# Fitting a minibinder to a Chitinophaga DUF3298 protein

A phenylalanine on a target loop was the landmark of this site, with side chains from two binder helices gathered around it. The target was a DUF3298 domain-containing protein from Chitinophaga, and its partner a 72-residue minibinder.

Target sequence: MRTYACLLASLLCFAACQQPAKQPSASQDTTATATPLTQRTAFYTQLKGMLAGQPVTMQLIRYGNAQYEGWYYYDKTGDPIPLYYQQDSSGQITLVENSDPDENQFFTGKLTDDGHFKGIWKGSRQFEFDFQEDKKDAVLFDVFSFSDSANLFYNDPRSPMALASAGIVWPVGGADEAALAVVRQFIGQGLNNPDSIVKAPVDSFLLQYKQNRDEVDTNELKSGMGASWNWNAETRTRIVWNQYPLLVLESASYEFTGGAHGNYGSIFSVIDLSRKKVLKPADVFKPGYEKAIGQALEASFRKKYKVPAGEALSDGFLFEKNIRPNDNFFITSKGVTFCYTPYEIAAYVFGQINLFVPFNDVKDFVNEAYLQ

Starting binder: MKKMEKELEKFVKEFMKDPDMPTERQRKILELILEELEELKEGGEEELVEIVVEQLMKFLKNMRKKKKKKKK

This is the structural model for those sequences.
């Protein structure tokens, strides 16, 4: 009976696989926000358009505190580039691109009531852009966030303060319910209420802060040590890639609890919506991949950071001569990215290091299920 | 640690004075890492200071070895 139940479940899964996952046409038919993006305090959207004659896709998130974050990629290369919000008072959205080590690039534009993001991309040259919402083949998400603060000393207006915030995306459509459940289980970590999910890490951080009240000498405040007690933490779940069957999520964190500077990093996760699975290295790569992928990663580093031919990577201040694949990776339809957090392979000054390897360079070591 | 930091300062000065070293790229990166090291020391980040100092010493010693081989 248990054997027959497993076989029947396999046959049902096989029948579902033979009928391709239902199109997100229900999400296209929804009034999924009769409210324009310009009137929403929090949202996620996917945008598509042309940049310098090349098709691009952008993931854009606004949190309830009017901060924006995103990723974009050229459709042909499928190599996502992170975008960071530059806060200003102009009423425009400025997103910073750090893809060139010598000079930043910028998207500056406005959202429109009819679902466009329009403006100027500026790098060594300038190009107009006009991206439009396109949620076809994408999981639909709502955005939840929470922020709070705590004073170290309750009755002192000069008290040091901890600030904490968390933001997530929460899947609400655009895939079958079993796939959405895998995404919710991953994001929620055992919790199923998005308001509770964002509140928990904030409350936990502030509780840790308050527990130091018995350890802090008020003379430290007078001696100028009070700045190290201005704690700050942020966590965000962001979207890197959202095109069936792949969903790539970023768990980004920042924390300052004293010392010279904050600590930050991103952890990436790939969900195969058709297989309803969070992918691990063995799902994506064939045995023996570490050497070939490592060599491709070293070539990627040399290209990105303009390392001269013949120079050893350790002569450029990497901790090791070689770059090895870690477990912090994601895939797209076009390749794989490995992410190294500060101090993982180089000093803090290098920041977070993302290295893209096209599948074409390493396809003998990639599971054919992920090669297009 | 203070002994190793003084030794590091000596090796950095020798490396930076050498007209054949550093390359322009190495010089720019080394200057940035030294700025980071000063921030870590001011912030009391003793474990990270140790990591950075040890890696810089390893690098500088290797570069000294490579220069001696080329002179022969």
């Amino acid at each position: 009976m248990r054997t027959y139940a497993c076989l029947l479940a396999s046959l049902l899964c096989f029948a579902a696989c033979q009928q391709p996952a239902k199109q997100p046409s229900a999400s296209q038919d929804t009034t999924a926000t009769a409210t324009p993006l310009t009137q929403r305090t929090a949202f996620y959207t996917q945008l598509k358009g042309m940049l310098a004659g090349q098709p691009v896709t952008m993931q854009l998130i606004r949190y309830g505190n009017a901060q924006y974050e995103g990723w974009y990629y050229y459709d042909k290369t499928g190599d996502p580039i992170p975008l960071y919000y530059q806060q200003d008072s102009s009423g425009q959205i400025t997103l910073v691109e750090n893809s060139d080590p010598d000079e930043n690039q910028f998207f500056t534009g406005k959202l429109t009531d009819d679902g466009h993001f329009k403006g100027i991309w500026k790098g060594s040259r300038q190009f107009e852009f006009d991206f439009q919402e396109d949620k076809k083949d994408a999981v639909l998400f709502d955005v939840f966030s929470f922020s709070d603060s705590a004073n170290l000393f309750y009755n002192d207006p000069r008290s040091p303060m901890a600030l904490a915030s968390a933001g997530i995306v929460w899947p609400v459509g655009g895939a079958d319910e079993a796939a959405l459940a895998v995404v919710r289980q991953f994001i929620g970590q055992g919790l199923n209420n998005p308001d509770s999910i964002v509140k928990a890490p904030v409350d936990s951080f502030l509780l840790q802060y308050k527990q130091n009240r018995d350890e802090v000498d008020t003379n430290e405040l007078k001696s100028g040590m009070g700045a190290s007690w201005n704690w700050n933490a942020e966590t965000r779940t962001r979207i890197v890639w959202n095109q069936y069957p792949l969903l790539v999520l970023e768990s980004a964190s920042y924390e300052f609890t004293g010392g010279a500077h904050g600590n930050y990093g991103s952890i990436f996760s790939v969900i195969d919506l058709s297989r309803k699975k969070v992918l691990k290295p063995a799902d994506v790569f064939k045995p023996g991949y570490e050497k070939a992928i490592g060599q491709a990663l070293e070539a990627s580093f040399r290209k990105k950071y303009k390392v001269p031919a013949g120079e050893a990577l350790s002569d450029g201040f990497l901790f090791e001569k070689n770059i090895r694949p870690n477990d912090n990776f994601f895939i797209t339809s076009k390749g794989v990215t490995f992410c190294y957090t500060p101090y993982e392979i180089a000093a803090y000054v290098f920041g977070q290091i993302n290295l893209f390897v096209p599948f074409n360079d390493v396809k003998d070591f990639v599971n054919e299920a992920y090669l297009q | 640690m203070k002994k190793m930091e003084k030794e590091l300062e000596k090796f950095v000065k020798e490396f930076m004075k050498d007209p054949d070293m550093p390359t322009e790229r190495q010089r720019k990166i080394l200057e940035l890492i030294l700025e980071e090291l000063e921030e870590l020391k001011e912030g009391g980040e003793e474990e990270l200071v140790e990591i950075v100092v040890e890696q810089l010493m390893k690098f500088l010693k290797n570069m000294r070895k490579k220069k001696k081989k080329k002179k022969k």

Every structure and outcome here was computed, not measured. Each design was compared with the reference, meaning the best design up to that point. Residues numbered above 72 belong to the target, as does Met1.

## The polar contacts

The model suggested that Lys66Phe hindered recognition of the target. Lys66, on binder helix 3, had formed a salt bridge with target Asp315, and the variant could not be placed reliably. A phenyl ring offers a carboxylate no opposite charge, which probably explains the loss.

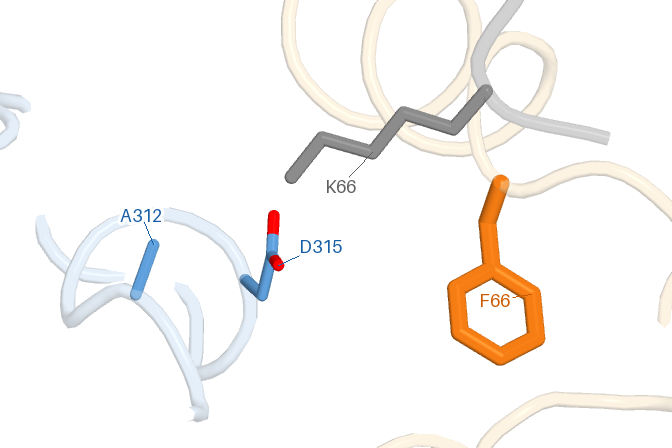
Lys66Phe is overlaid on the earlier pose, with the old side chain gray, the new one orange, and target Ala312 and Asp315 blue. In every panel, a dashed line is a polar contact in that particular model; only those that persist from model to model count as bonds in the text.

With Arg25Val/Glu36Gln/Glu39Gln, the binder was predicted to hold the target less firmly. On helix 2, Arg25 had paired with target Glu311, Glu36 had hydrogen-bonded to Tyr343 and the backbone of Tyr348 and Val349, and Glu39 had only grazed Ala260. No dependable pose emerged. Backbone NH groups suit a carboxylate, so neutralizing Glu36 may have hurt, as may removing the salt bridge.

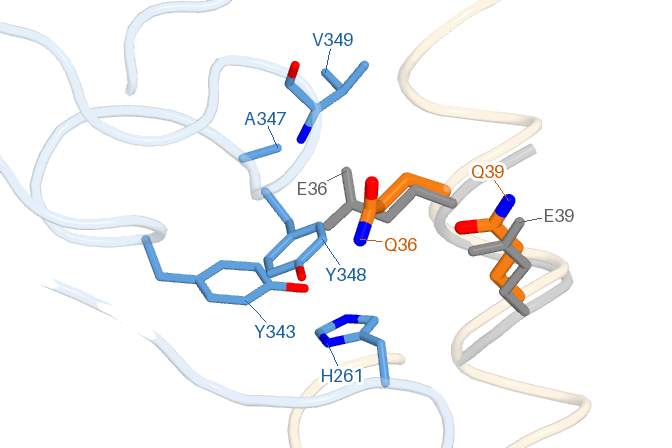
Glu36Gln and Glu39Gln are overlaid on the earlier pose near target His261, Tyr343, Tyr348 and Val349.

## Helix 3 and the target's aromatic rings

Gln55His greatly increased predicted affinity and became the reference. The glutamine had rested against target Phe319, whereas histidine reached both Phe317 and Phe319. Its flat ring plausibly fitted this aromatic surface better. Binder Glu36 also gained packing against Val349.

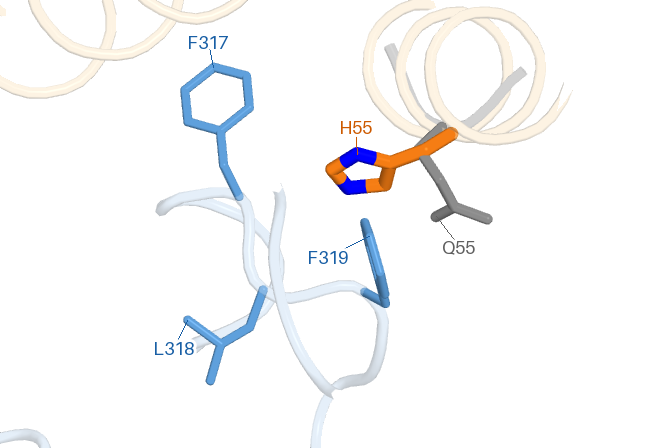
Gln55His is shown with target Phe317, Leu318 and Phe319.

Next came Arg27Ala/Glu45Arg/Phe59Tyr, and computed affinity worsened sharply. Arg27 had made no lasting contact, but Glu45, in a binder loop, had hydrogen-bonded to the backbone of target Ala260, and Phe59 had lain against Asp315 and Phe317. Those two positions were the likelier culprits, although the new pose was too uncertain to tell.

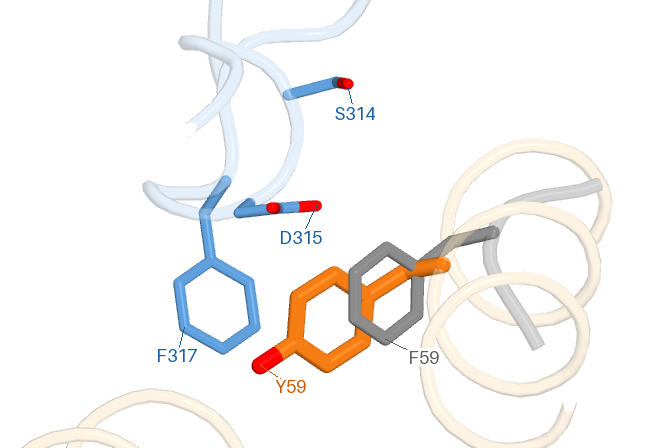
Phe59Tyr is shown with target Ser314, Asp315 and Phe317.

The binder bearing Leu48His/Ile51Leu outperformed the reference in the prediction, and both changes were kept. His48 packed against target Tyr343 as leucine had. Ile51 had only brushed Phe319, while Leu51 met both Phe319 and Tyr343, perhaps because leucine branches farther from the backbone. Neither change was tested alone. On helix 2, Gln26 gained a hydrogen bond to Glu311 and Ile29 reached Gly316, while Gln26, Leu30 and Ile33 lost their packing against Phe317.

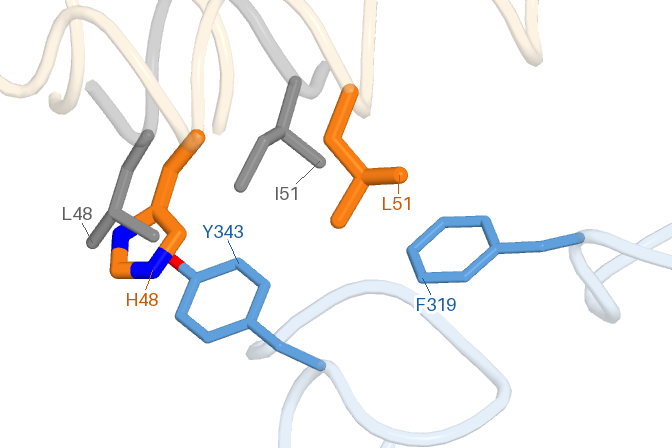
Leu48His and Ile51Leu are shown with target Phe319 and Tyr343.

## The face of helix 2 and its surroundings

Had Ile29Glu been adopted, the expected hold on the target would have been far weaker. Ile29 had nestled among target Met1, Gly316, Phe317 and Phe350, and the variant found no convincing placement. With these binder neighbors, a charge beside the rings apparently could not make up for the lost hydrocarbon.

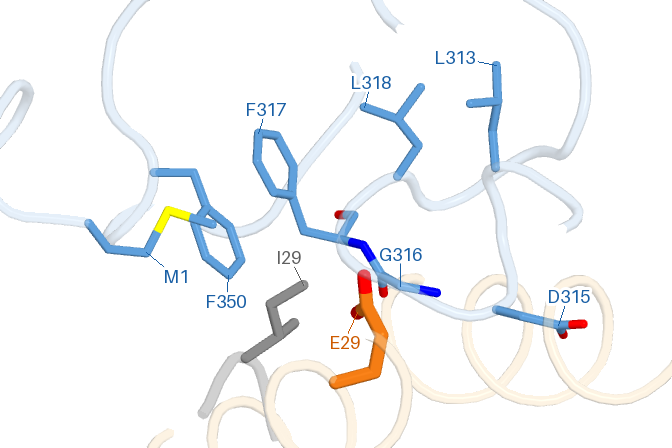
Ile29Glu is overlaid on the earlier pose among target Met1, Gly316, Phe317 and Phe350.

The model suggested that Val49Thr left recognition about the same, so the reference stood. Neither side chain at this helix 3 position steadily touched the target, which likely made the added hydroxyl unimportant.

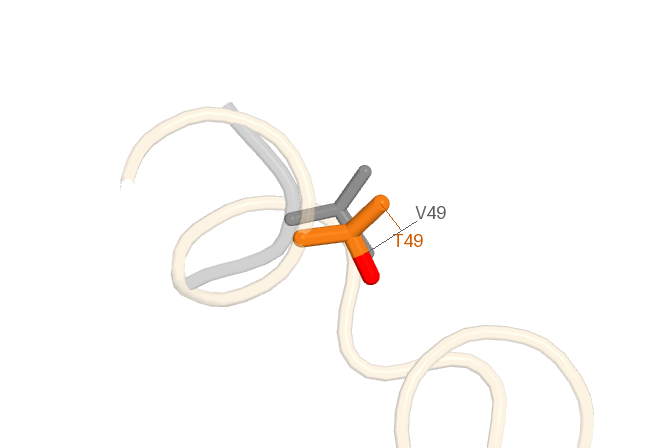
Val49Thr is shown with no target residue close enough to draw.

With Arg25Ala/Leu40Lys/Leu51Ser, the modelled binder held the target much less firmly, and its position was unresolved. Alanine could not keep Arg25's salt bridge to target Glu311, and serine offered little to replace Leu51's packing against Phe319 and Tyr343. Leu40 had merely skimmed the target. Any of the three could have contributed.

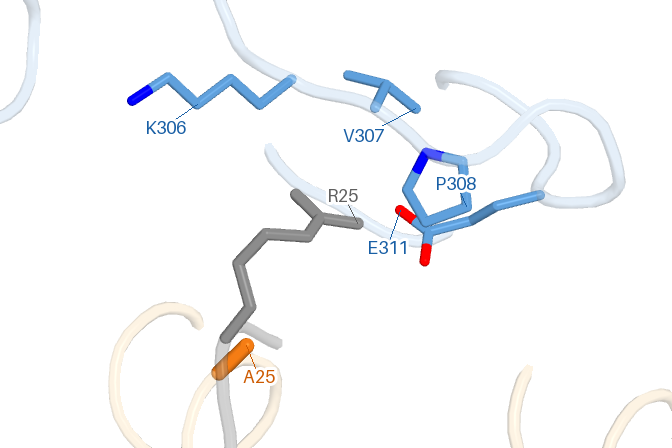
Arg25Ala is overlaid on the earlier pose near target Val307, Pro308 and Glu311.

Ile29Arg/Glu36Phe/Lys58Phe greatly decreased predicted affinity and gave no trustworthy pose. Arginine replaced the compact Ile29 beside target Phe317 and Phe350. The phenylalanines could reproduce neither Glu36's hydrogen bonds nor Lys58's salt bridge to Glu320, so the damage may have been shared.

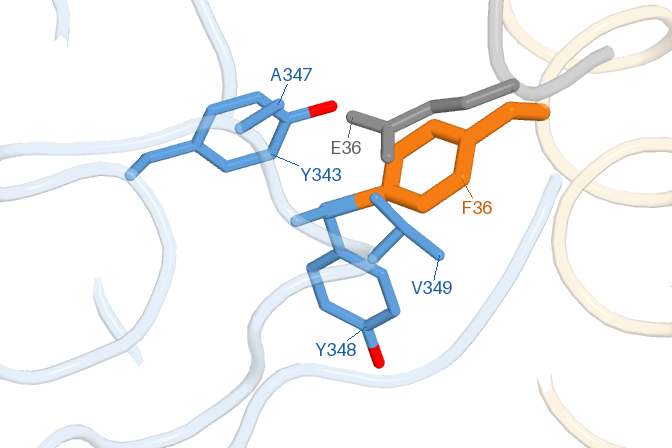
Glu36Phe is shown with target Tyr343, Ala347, Tyr348 and Val349.

For Ile29Glu/Gly43Ala, computed affinity worsened. Glu29 kept the packing against target Phe317 and Phe350 and hydrogen-bonded to the Phe317 backbone, but lost Met1 and Gly316. Ala43 settled against Gly259 and Ala260, which glycine had scarcely reached. These gains seemingly fell short of the losses, which included binder Gln26's bond to Glu311 and Glu45's packing against Ala260.

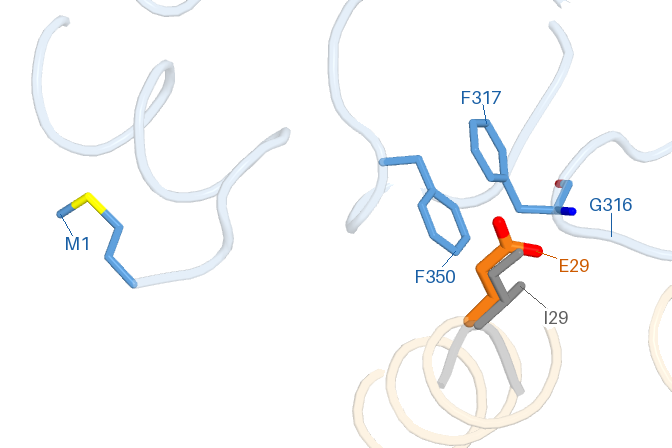
Ile29Glu is shown with target Met1, Gly316, Phe317 and Phe350.

The binder bearing Gln26Arg/Glu36Val was predicted to underperform the reference by a wide margin. Gln26 had hydrogen-bonded to target Glu311 and the Asp315 backbone, and the variant could not be positioned with confidence. Short, nonpolar valine cannot supply Glu36's hydrogen bonds, a plausible cause that could not be separated from the arginine's effect.

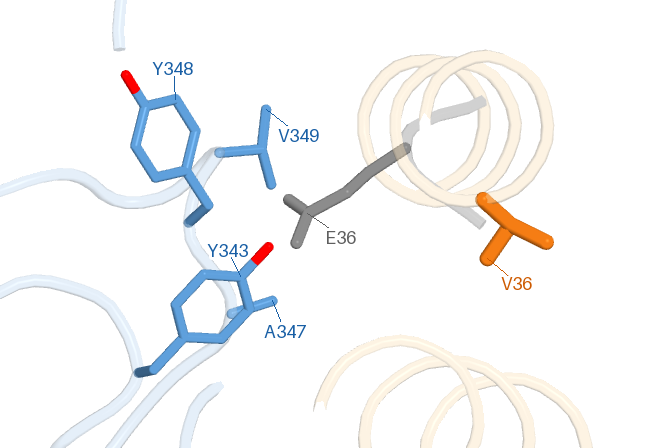
Glu36Val is shown with target Tyr343, Ala347, Tyr348 and Val349.

With Ile29Glu/Ile33Met/Phe59Met, the target was expected to be held more tightly, and this design became the reference. Glu29 again bonded to the target's Phe317 backbone while lying against Phe317 and Phe350. Met33 reached both rings, where Ile33 had met only Phe350. Met59 kept Asp315 and added Gly316, though binder Met63 lost Asp315. Since Ile29Glu alone had fared badly, one or both flexible methionines may have helped accommodate it.

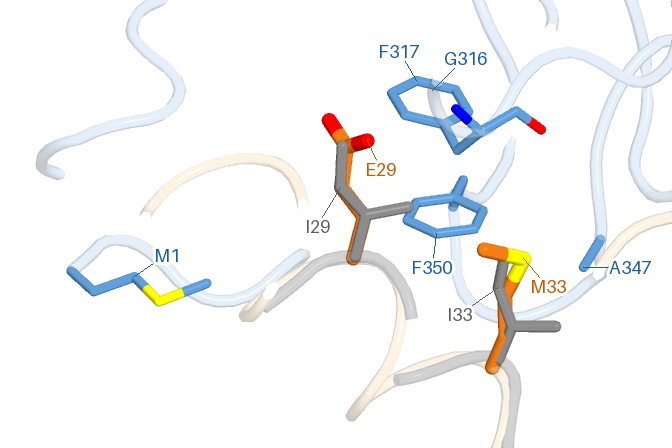
Ile29Glu and Ile33Met are shown with target Gly316, Phe317, Ala347 and Phe350.

## The acidic rim and the loop backbones

The model suggested that Arg25Glu/Glu39Asp/Glu45His hindered recognition. Glu25 lost the salt bridge to target Glu311, which probably repelled it. His45 gave up the backbone bond to Ala260, and Asp39 stayed as marginal as Glu39. Binder Gln26 also lost its bond to Asp315, and Met33 slipped off Phe317.

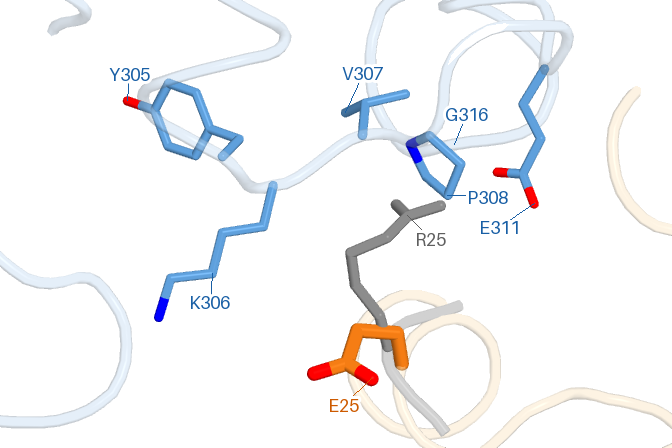
Arg25Glu is shown with target Lys306, Val307, Pro308 and Glu311.

With Gln26Tyr/Glu29His/His55Phe, the binder was predicted to hold the target less firmly. Tyr26 still bonded to target Glu311 but not to the Asp315 backbone, and His29 bonded to Gly316 instead of Phe317. In the reference, His55 had hydrogen-bonded to the backbone of Gly316 and Leu318. Phe55 packed along that loop without those bonds, hinting that histidine's nitrogens mattered as well as its shape.

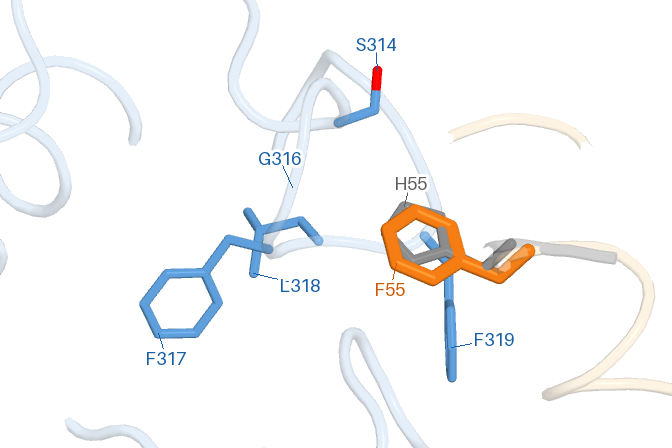
His55Phe is shown with target Gly316, Phe317, Leu318 and Phe319.

Glu36Thr/Glu45Tyr/Leu51Glu decreased computed affinity steeply and left no credible pose. Threonine was probably too short for Glu36's bonds, tyrosine replaced the glutamate that had held target Ala260, and a charge replaced the leucine against Phe319. Their individual costs remained unknown.

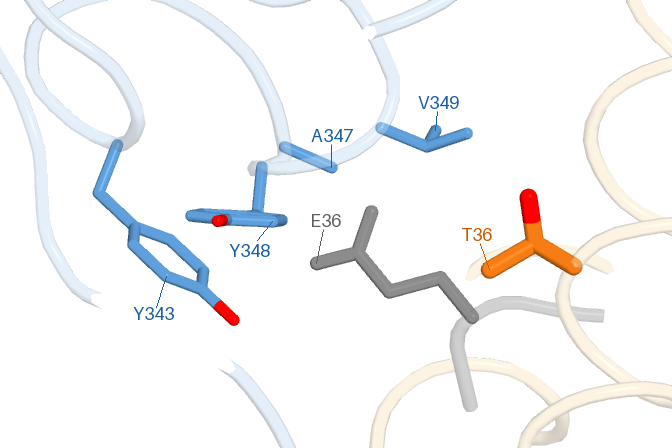
Glu36Thr is shown with target Tyr343, Ala347, Tyr348 and Val349.

## The whole interface

The best design carried Ile29Glu/Ile33Met/Leu48His/Ile51Leu/Gln55His/Phe59Met and was predicted to bind far better than the start.

Final binder: MKKMEKELEKFVKEFMKDPDMPTERQRKELELMLEELEELKEGGEEEHVELVVEHLMKMLKNMRKKKKKKKK

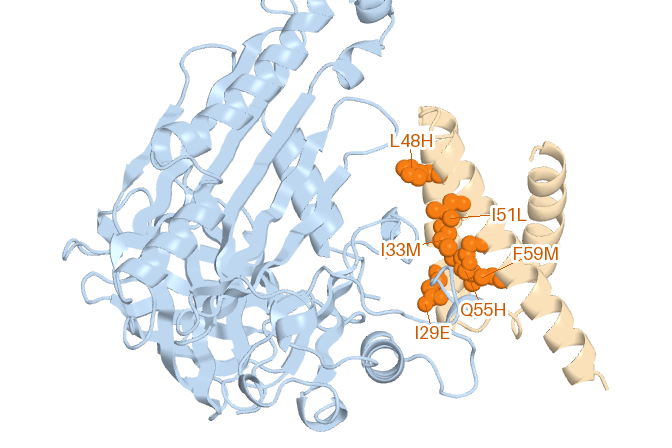
The final complex is shown with the target pale blue, the binder pale orange, and the changed side chains as orange spheres.

The predictions favored a binder that covered the target's aromatic rings while hydrogen-bonding to the backbone beside them. His55 did both around Phe317 and Phe319, and was the only gain traced to a single change. His48 and Leu51 together suited Tyr343 and Phe319, while nonpolar Leu32 and Met33 covered Phe350. Glu29 was favored only alongside Met33 and Met59.

Around that core, the predictions favored keeping Glu36 for target Tyr343 and the Tyr348 and Val349 backbone, Glu45 for Ala260, and Arg25, Gln26 and Lys66 for Glu311 and Asp315. Every design that replaced Glu36 lost ground, though each carried other changes too. The models likewise disfavored designs that removed the positive charges facing the target's acids, made position 51 polar, or charged position 29 without the accompanying methionines.